Substitutions in a nanobody modelled against a bacterial phosphopantetheine-binding protein

The target, a bacterial phosphopantetheine-binding protein, had the sequence: MNDTPASSTLLAIKNIVARIKRKPELAHSLADTADLIDEVGLDSLEMLQFMLELEESLNILIDFDRLEFSSLRSIQQLAGLLDTMPRRMPATGAV

The starting binder, a 117-residue nanobody, had the sequence: EVQLVESGGGLVQPGGSLRLSCVGSGRVVLIKDWGWYRQAPGQEPEFLARISLKGDTDYADSVKGRFTISRDLAKSTVYLQMDYLKPEDTAVYYCNAGWLGSSGEAWGQGTQVTVSS

Predicted complex (target, then binder):
Amino acid sequence: MNDTPASSTLLAIKNIVARIKRKPELAHSLADTADLIDEVGLDSLEMLQFMLELEESLNILIDFDRLEFSSLRSIQQLAGLLDTMPRRMPATGAV
Amino acid sequence: EVQLVESGGGLVQPGGSLRLSCVGSGRVVLIKDWGWYRQAPGQEPEFLARISLKGDTDYADSVKGRFTISRDLAKSTVYLQMDYLKPEDTAVYYCNAGWLGSSGEAWGQGTQVTVSS
Repeated sequence: MNDTPASSTLLAIKNIVARIKRKPELAHSLADTADLIDEVGLDSLEMLQFMLELEESLNILIDFDRLEFSSLRSIQQLAGLLDTMPRRMPATGAV
Repeated sequence: EVQLVESGGGLVQPGGSLRLSCVGSGRVVLIKDWGWYRQAPGQEPEFLARISLKGDTDYADSVKGRFTISRDLAKSTVYLQMDYLKPEDTAVYYCNAGWLGSSGEAWGQGTQVTVSS
């Protein structure tokens, strides 16, 4: 069994983080429970870029009222939350 | 925790200009939007302007065309440029920041703006 929604979204998160931090190895080395705030250490500019790239890659509109701090402390939890968010119309989400 | 500190208030004549600043400290990465409000004595607080993380802005009708909100994410700072000030703009001006999720917001202590001849 492959290509579950959480698995696909989790990979997108890791790839985007690796690109933003300019550390390609993070795409493979980030734990599924990686903490974006206290471990990866996104700053406000990086967070904006992260959110924009997520919306484009996943073809979603992120609901910032549902994006709780706890979800940013585990990219696995973030992936699960993002999978519940509405899709944009008529996006052609390429990464 | 996020803390906000406003500055730039003062006494100005009608028709004058002021620029308010609001500097954030602490976990500022958690901020999803910033706003400016004001409150005159004996009045309800009044929304003035808001800017989102993505840069979308919203203004109260009472200040459109005179006030401009902006931000500098690298400095964790939001600004309110106030032009063509009128005596009715006299108030304490507050910076506000909304956090990611539904959990709350932060407020500064306020800065006094007085528009008088």

The site was largely helical, with hydrophobic target residues such as Met47, Leu48, Phe64, Leu67 and Phe69 lying among acidic ones such as Glu55 and Asp65. Numbering is sequential along each chain and follows no antibody scheme. All structures and binding outcomes were computed, and none was measured.

In the starting binder, CDR1 supplied packing through Val29 and Leu30 and salt bridges through Arg27 and Lys32. Leu53 and Lys54 of CDR2 and Leu100 and Gly101 of CDR3 converged on target Phe64, while framework Leu73 rested against target Ser44, Leu45 and Leu48.

For the mutant combining Leu100 to Val and Gly101 to Phe, predicted affinity declined sharply. The original leucine had packed against target Phe64 and Leu67, and the glycine had formed backbone hydrogen bonds with both. The mutant could not be placed reliably. A bulky ring may have obstructed the backbone pairing, although the shorter valine could also have contributed.

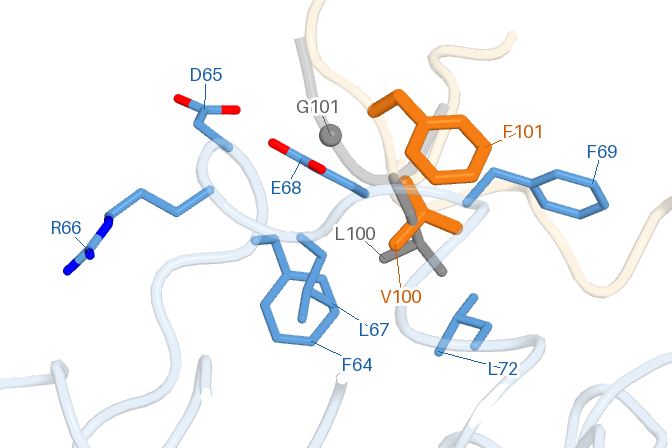
Gly101 to Phe and Leu100 to Val are shown near target Phe64, Leu67 and Phe69, with old side chains gray, new ones orange and target residues blue. Throughout, dashed lines are the polar contacts of just the one model drawn; the text counts only contacts that most of the models share.

Leu30 to Asp with Gly101 to Ser was expected to weaken the complex greatly. No dependable binding mode emerged. Aspartate put a charge where leucine had touched the ring of target Phe69, and serine added a side chain at the backbone pairing, so either could have been responsible.

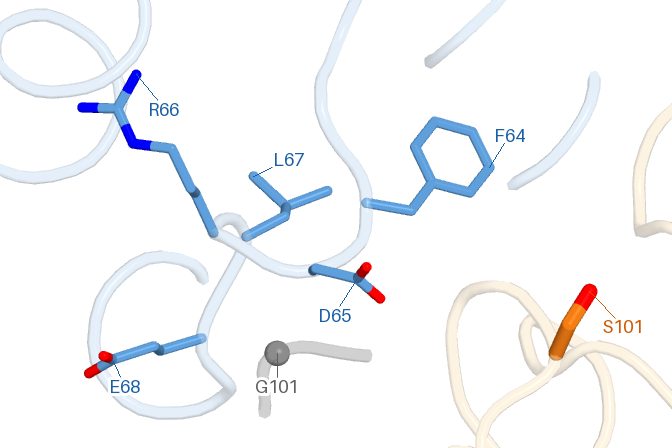
Gly101 to Ser is overlaid on the earlier pose beside target residues Phe64 through Glu68.

Leu100 to Gly alone likely made the nanobody a looser binder than the starting design. Packing against target Phe64 and Leu67 vanished with the side chain, the binder shifted, and its Gly101 lost the hydrogen bond to target Leu67. A new contact between binder Trp99 and target Phe69 did not compensate. The side chain at position 100 thus appeared to hold the neighbouring backbone in place.

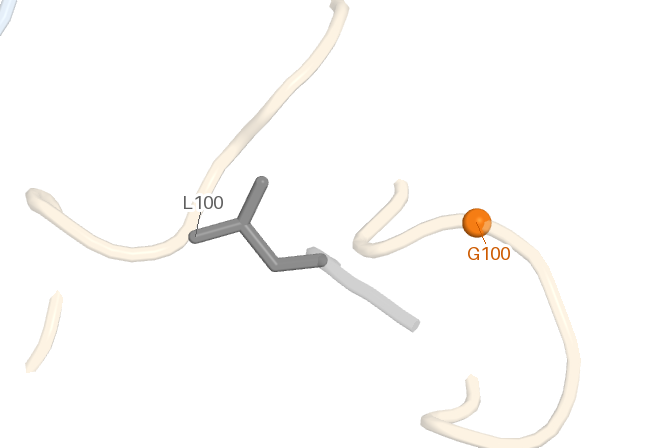
Leu100 to Gly is shown with the old binder laid onto the new pose and no target residue near enough to draw.

In this binder, Val28 to Leu with Leu100 to Val reduced predicted binding. Position 28 in CDR1 only grazed target Ser44 with either side chain. Val100 lost target Phe64 and scarcely reached Leu67, while binder Leu73 lost target Ser44 and Leu45. Valine was probably too short to substitute for leucine.

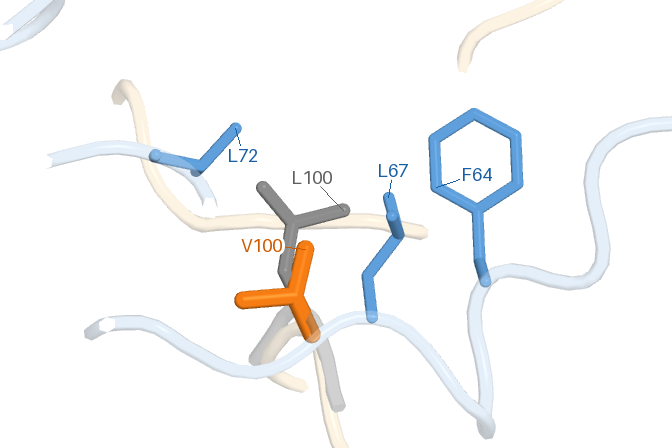
Leu100 to Val is shown with target Phe64, Leu67 and Leu72.

Compared with the best design so far, still the starting one, the mutant carrying Leu30 to Ile and Lys54 to Arg showed a large loss of predicted affinity. Binder Leu30 had touched target Phe69, and Lys54 had lain against target Leu52 and Phe64 while pairing with Glu55. Both substitutions were conservative, and without a reliable pose the contacts could not explain the loss.

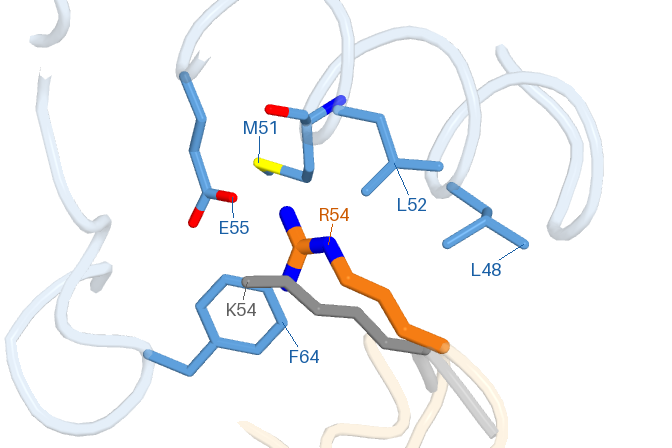
Lys54 to Arg is overlaid on the earlier pose near target Leu52, Glu55 and Phe64.

For the Gly101 to Arg mutant, computed affinity fell steeply. Its placement on the target was uncertain. This substitution isolated position 101 and, in keeping with the phenylalanine and serine mutants, suggested that pairing with the backbone of target Phe64 and Leu67 needed glycine's small size or flexibility.

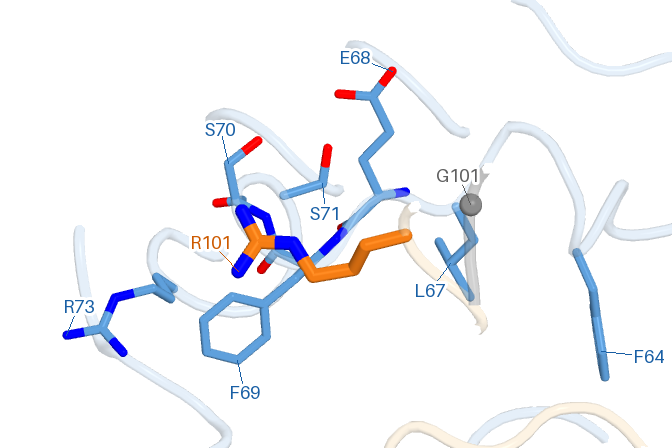
Gly101 to Arg is overlaid on the earlier pose near target Phe64, Leu67, Glu68 and Phe69.

Val28 to Ile with Lys32 to Ile was expected to destabilize the complex severely. No trustworthy pose was found. Binder Val28 had made little contact, whereas Lys32 had packed against target Phe64 and formed a salt bridge with Asp65. Losing that charge pair was a plausible cause, though it was not tested alone.

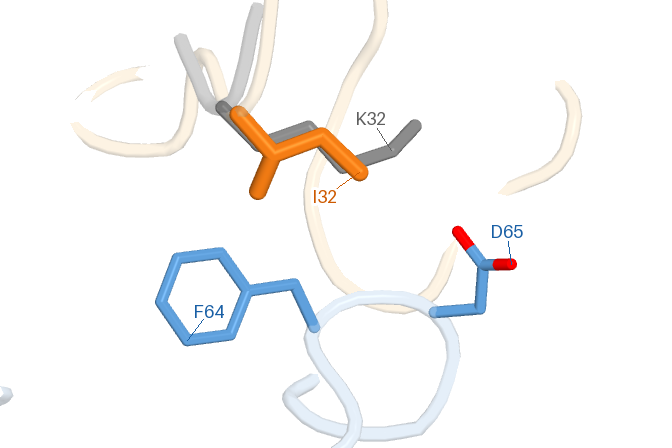
Lys32 to Ile is overlaid on the earlier pose beside target Phe64 and Asp65.

Val29 to Lys likely produced a far looser binder. Valine had nestled against target Ile37, Asp43 and Met47, and the mutant had no well-defined pose. Despite the nearby aspartate, this partly hydrophobic spot seemed unsuited to a long, charged side chain.

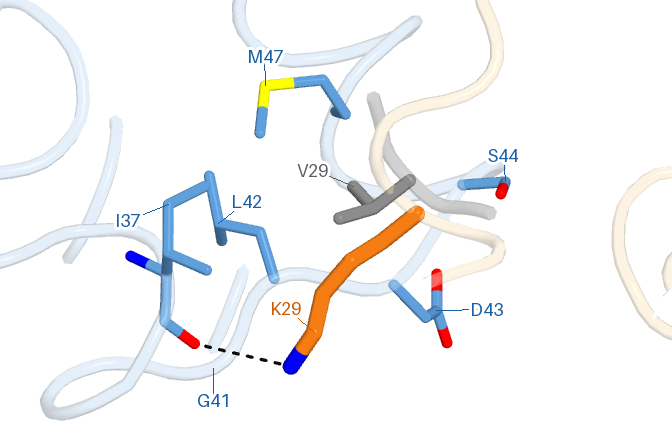
Val29 to Lys is shown with target Ile37, Asp43 and Met47.

Val28 to Ala with Val29 to Pro reduced modelled binding. Binder position 28 still only brushed target Ser44. Pro29 kept target Asp43 and gained Leu42 but gave up Ile37 and Met47, a loss of hydrophobic packing that may have accounted for the decline.

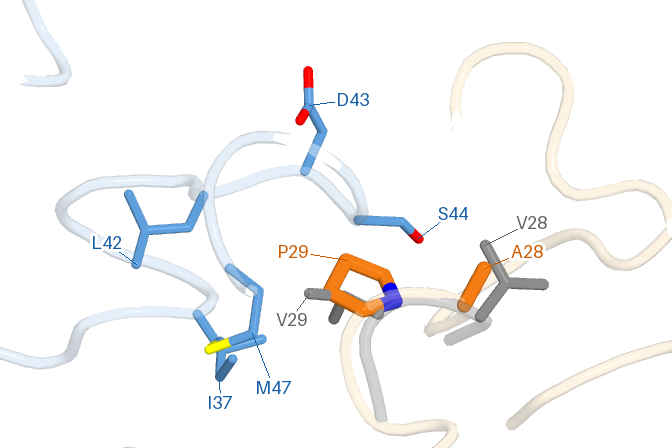
Val29 to Pro and Val28 to Ala are shown with target Ile37, Leu42, Asp43, Ser44 and Met47.

Relative to the starting design, the binder carrying Leu100 to Met showed a gain in predicted affinity. Methionine kept the contact with target Leu67 and exchanged Phe64 for Met47. Its long, unbranched chain presumably reached hydrophobic surface that leucine, valine and glycine could not. This mutant became the best design so far.

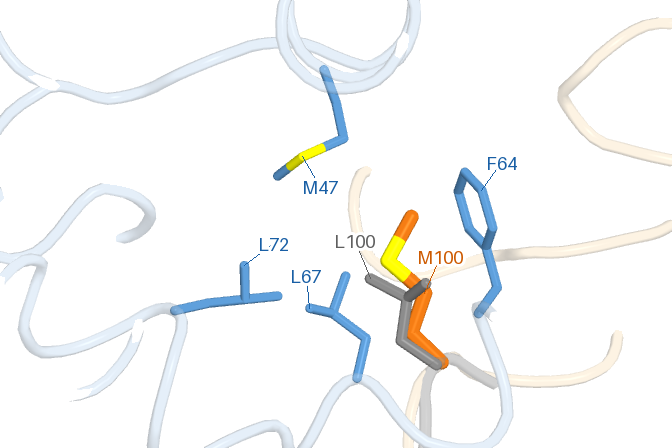
Leu100 to Met is shown with target Met47, Phe64, Leu67 and Leu72.

For the mutant with Val29 to Tyr and Met100 to Ile, predicted affinity dropped far below that of the Met100 design. The binder could not be positioned with confidence. Tyrosine may have crowded the space by target Ile37, Asp43 and Met47, and branched isoleucine may have lacked methionine's reach.

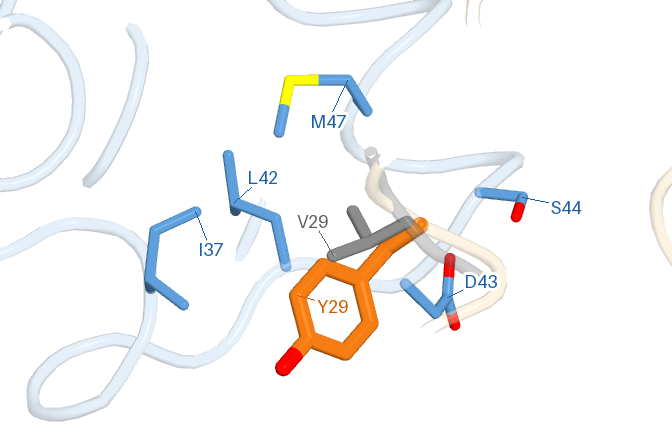
Val29 to Tyr is shown with target Ile37, Asp43 and Met47.

Val29 to Trp with Lys54 to Thr was expected to weaken the complex greatly. Again no reliable pose emerged. Tryptophan was probably too large for valine's place, while threonine removed the charge that had paired with target Glu55.

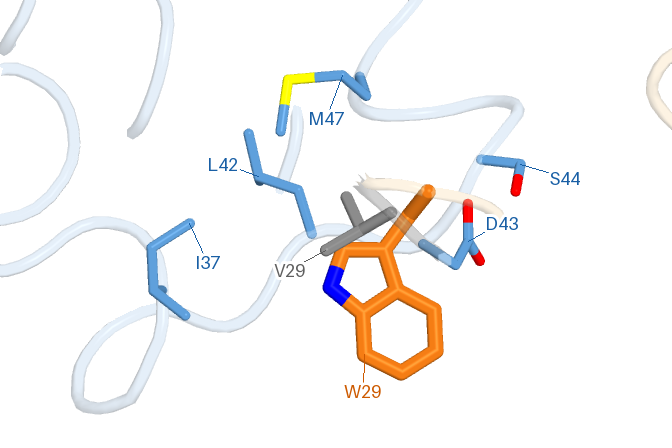
Val29 to Trp is shown with target Ile37, Asp43 and Met47.

Leu30 to Tyr with Trp99 to Tyr likely made a tighter binder. In the best design so far, Leu30 had touched target Ile37 and Phe69, whereas Tyr30 met Phe69 and Leu72. Position 99 in CDR3 had no persistent target contact before or after. Aromatic packing at position 30 was a reasonable explanation, but an indirect effect of Tyr99 could not be excluded. Both were carried forward with Met100.

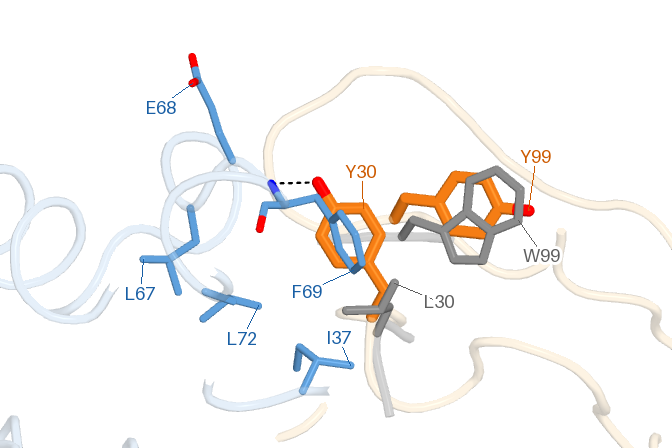
Leu30 to Tyr and Trp99 to Tyr are shown with target Ile37, Phe69 and Leu72.

In this updated binder, Arg27 to Lys with Val29 to Ile reduced predicted binding. Lys27 lost arginine's packing against target Phe69 yet remained near the like charge of target Arg73. Ile29 added target Ser44 to valine's contacts, and binder Tyr99 reached target Phe69, but these additions evidently did not suffice.

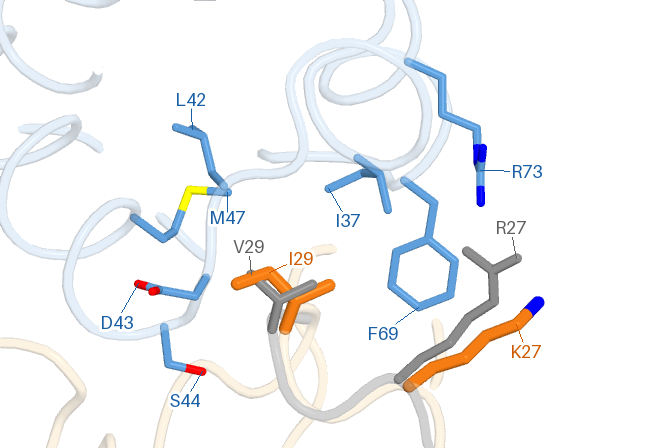
Val29 to Ile and Arg27 to Lys are shown with target Ile37, Ser44, Met47, Phe69 and Arg73.

Compared with the best design so far, the binder carrying Val29 to Ile and Tyr30 to Leu showed a large loss of computed affinity. Ile29 retained target Asp43 and Met47 but lost Ile37, and Leu30 retained target Phe69 but lost Leu72. This was consistent with a benefit from the tyrosine ring, although isoleucine may have shared the blame.

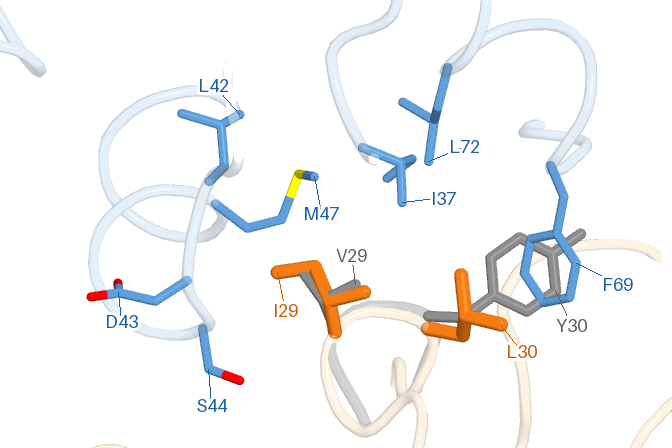
Val29 to Ile and Tyr30 to Leu are shown with target Ile37, Met47, Phe69 and Leu72.

For the CDR2 mutant combining Leu53 to Tyr and Lys54 to Tyr, predicted affinity improved. Tyr53 kept target Leu48 and Phe64, added Met51, and hydrogen-bonded to the Leu48 backbone. Tyr54 replaced the salt bridge to target Glu55 with a hydrogen bond, extended its packing to Leu48 and Met51, and hydrogen-bonded to the Met51 backbone. Elsewhere, binder Tyr99 gained target Phe69 and binder Val29 lost target Asp43. The tyrosines seemed to suit this helix by covering hydrophobic side chains while engaging polar groups, and both were retained.

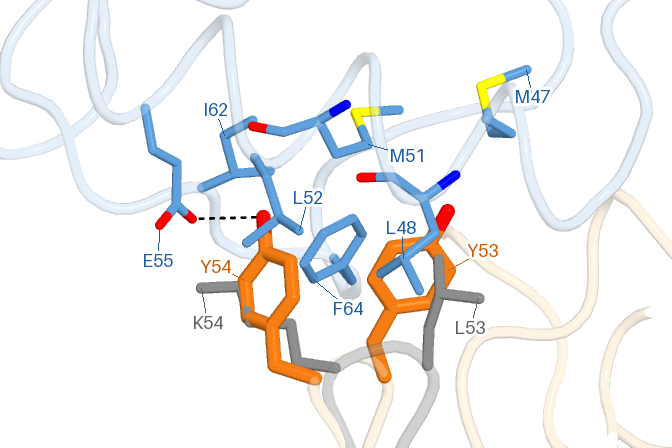
Lys54 to Tyr and Leu53 to Tyr are shown with target Leu48, Met51, Leu52, Glu55 and Phe64.

Tyr53 to Ile with Tyr54 to Val was expected to weaken that complex severely. Ile53 touched target Met47, Leu48 and Phe64, and Val54 reached only target Leu52 and Phe64. The tyrosines' hydrogen bonds and their packing on target Met51 disappeared, although binder Val29 regained target Asp43. Hydrophobic character alone appeared insufficient here.

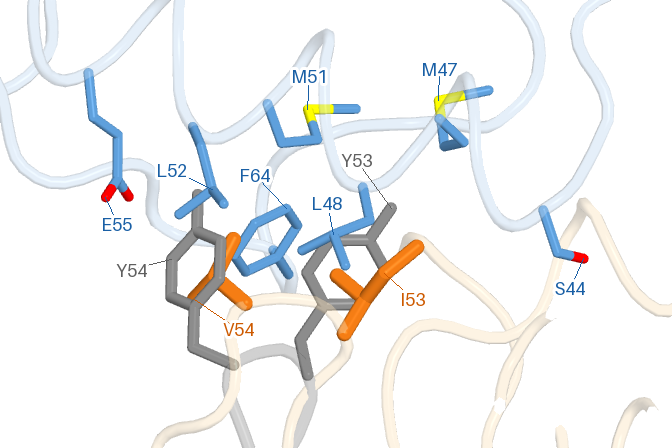
Tyr54 to Val and Tyr53 to Ile are shown with target Met47, Leu48, Met51, Leu52, Glu55 and Phe64.

The best design overall carried Leu30 to Tyr, Leu53 to Tyr, Lys54 to Tyr, Trp99 to Tyr and Leu100 to Met. It had a confidently modelled interface and was predicted to bind far better than the starting nanobody.

Its sequence was: EVQLVESGGGLVQPGGSLRLSCVGSGRVVYIKDWGWYRQAPGQEPEFLARISYYGDTDYADSVKGRFTISRDLAKSTVYLQMDYLKPEDTAVYYCNAGYMGSSGEAWGQGTQVTVSS

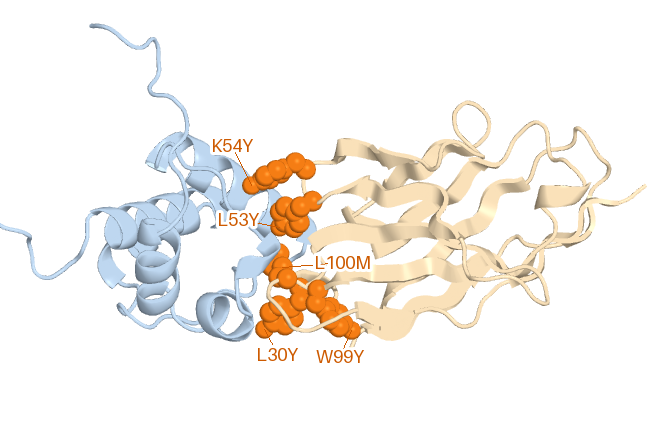
The whole final complex is shown with the target pale blue, the binder pale orange and the substituted side chains as orange spheres.

Overall, the predictions favored a binder that surrounded target Phe64 and covered the adjoining hydrophobic surface. They preferred tyrosines at binder positions 53 and 54, taken as a pair, for packing and hydrogen bonding along target Leu48 to Glu55. A second pair, at 30 and 99, ended up against target Phe69, with Tyr30 also touching target Ile37 and Leu72. Binder position 100 was best served by long, flexible methionine, which finally rested on target Phe64. The favored design also kept compact Val29 against target Met47, positive Lys32 opposite target Asp65, and Gly101 paired with the target backbone. The predictions disfavored adding a side chain at binder position 101, shortening the one at 100, or placing lysine at 29. On the weaker evidence of paired substitutions, they also argued against large rings, isoleucine or proline at 29, removing the charge at 32, and small aliphatic residues at 53 and 54.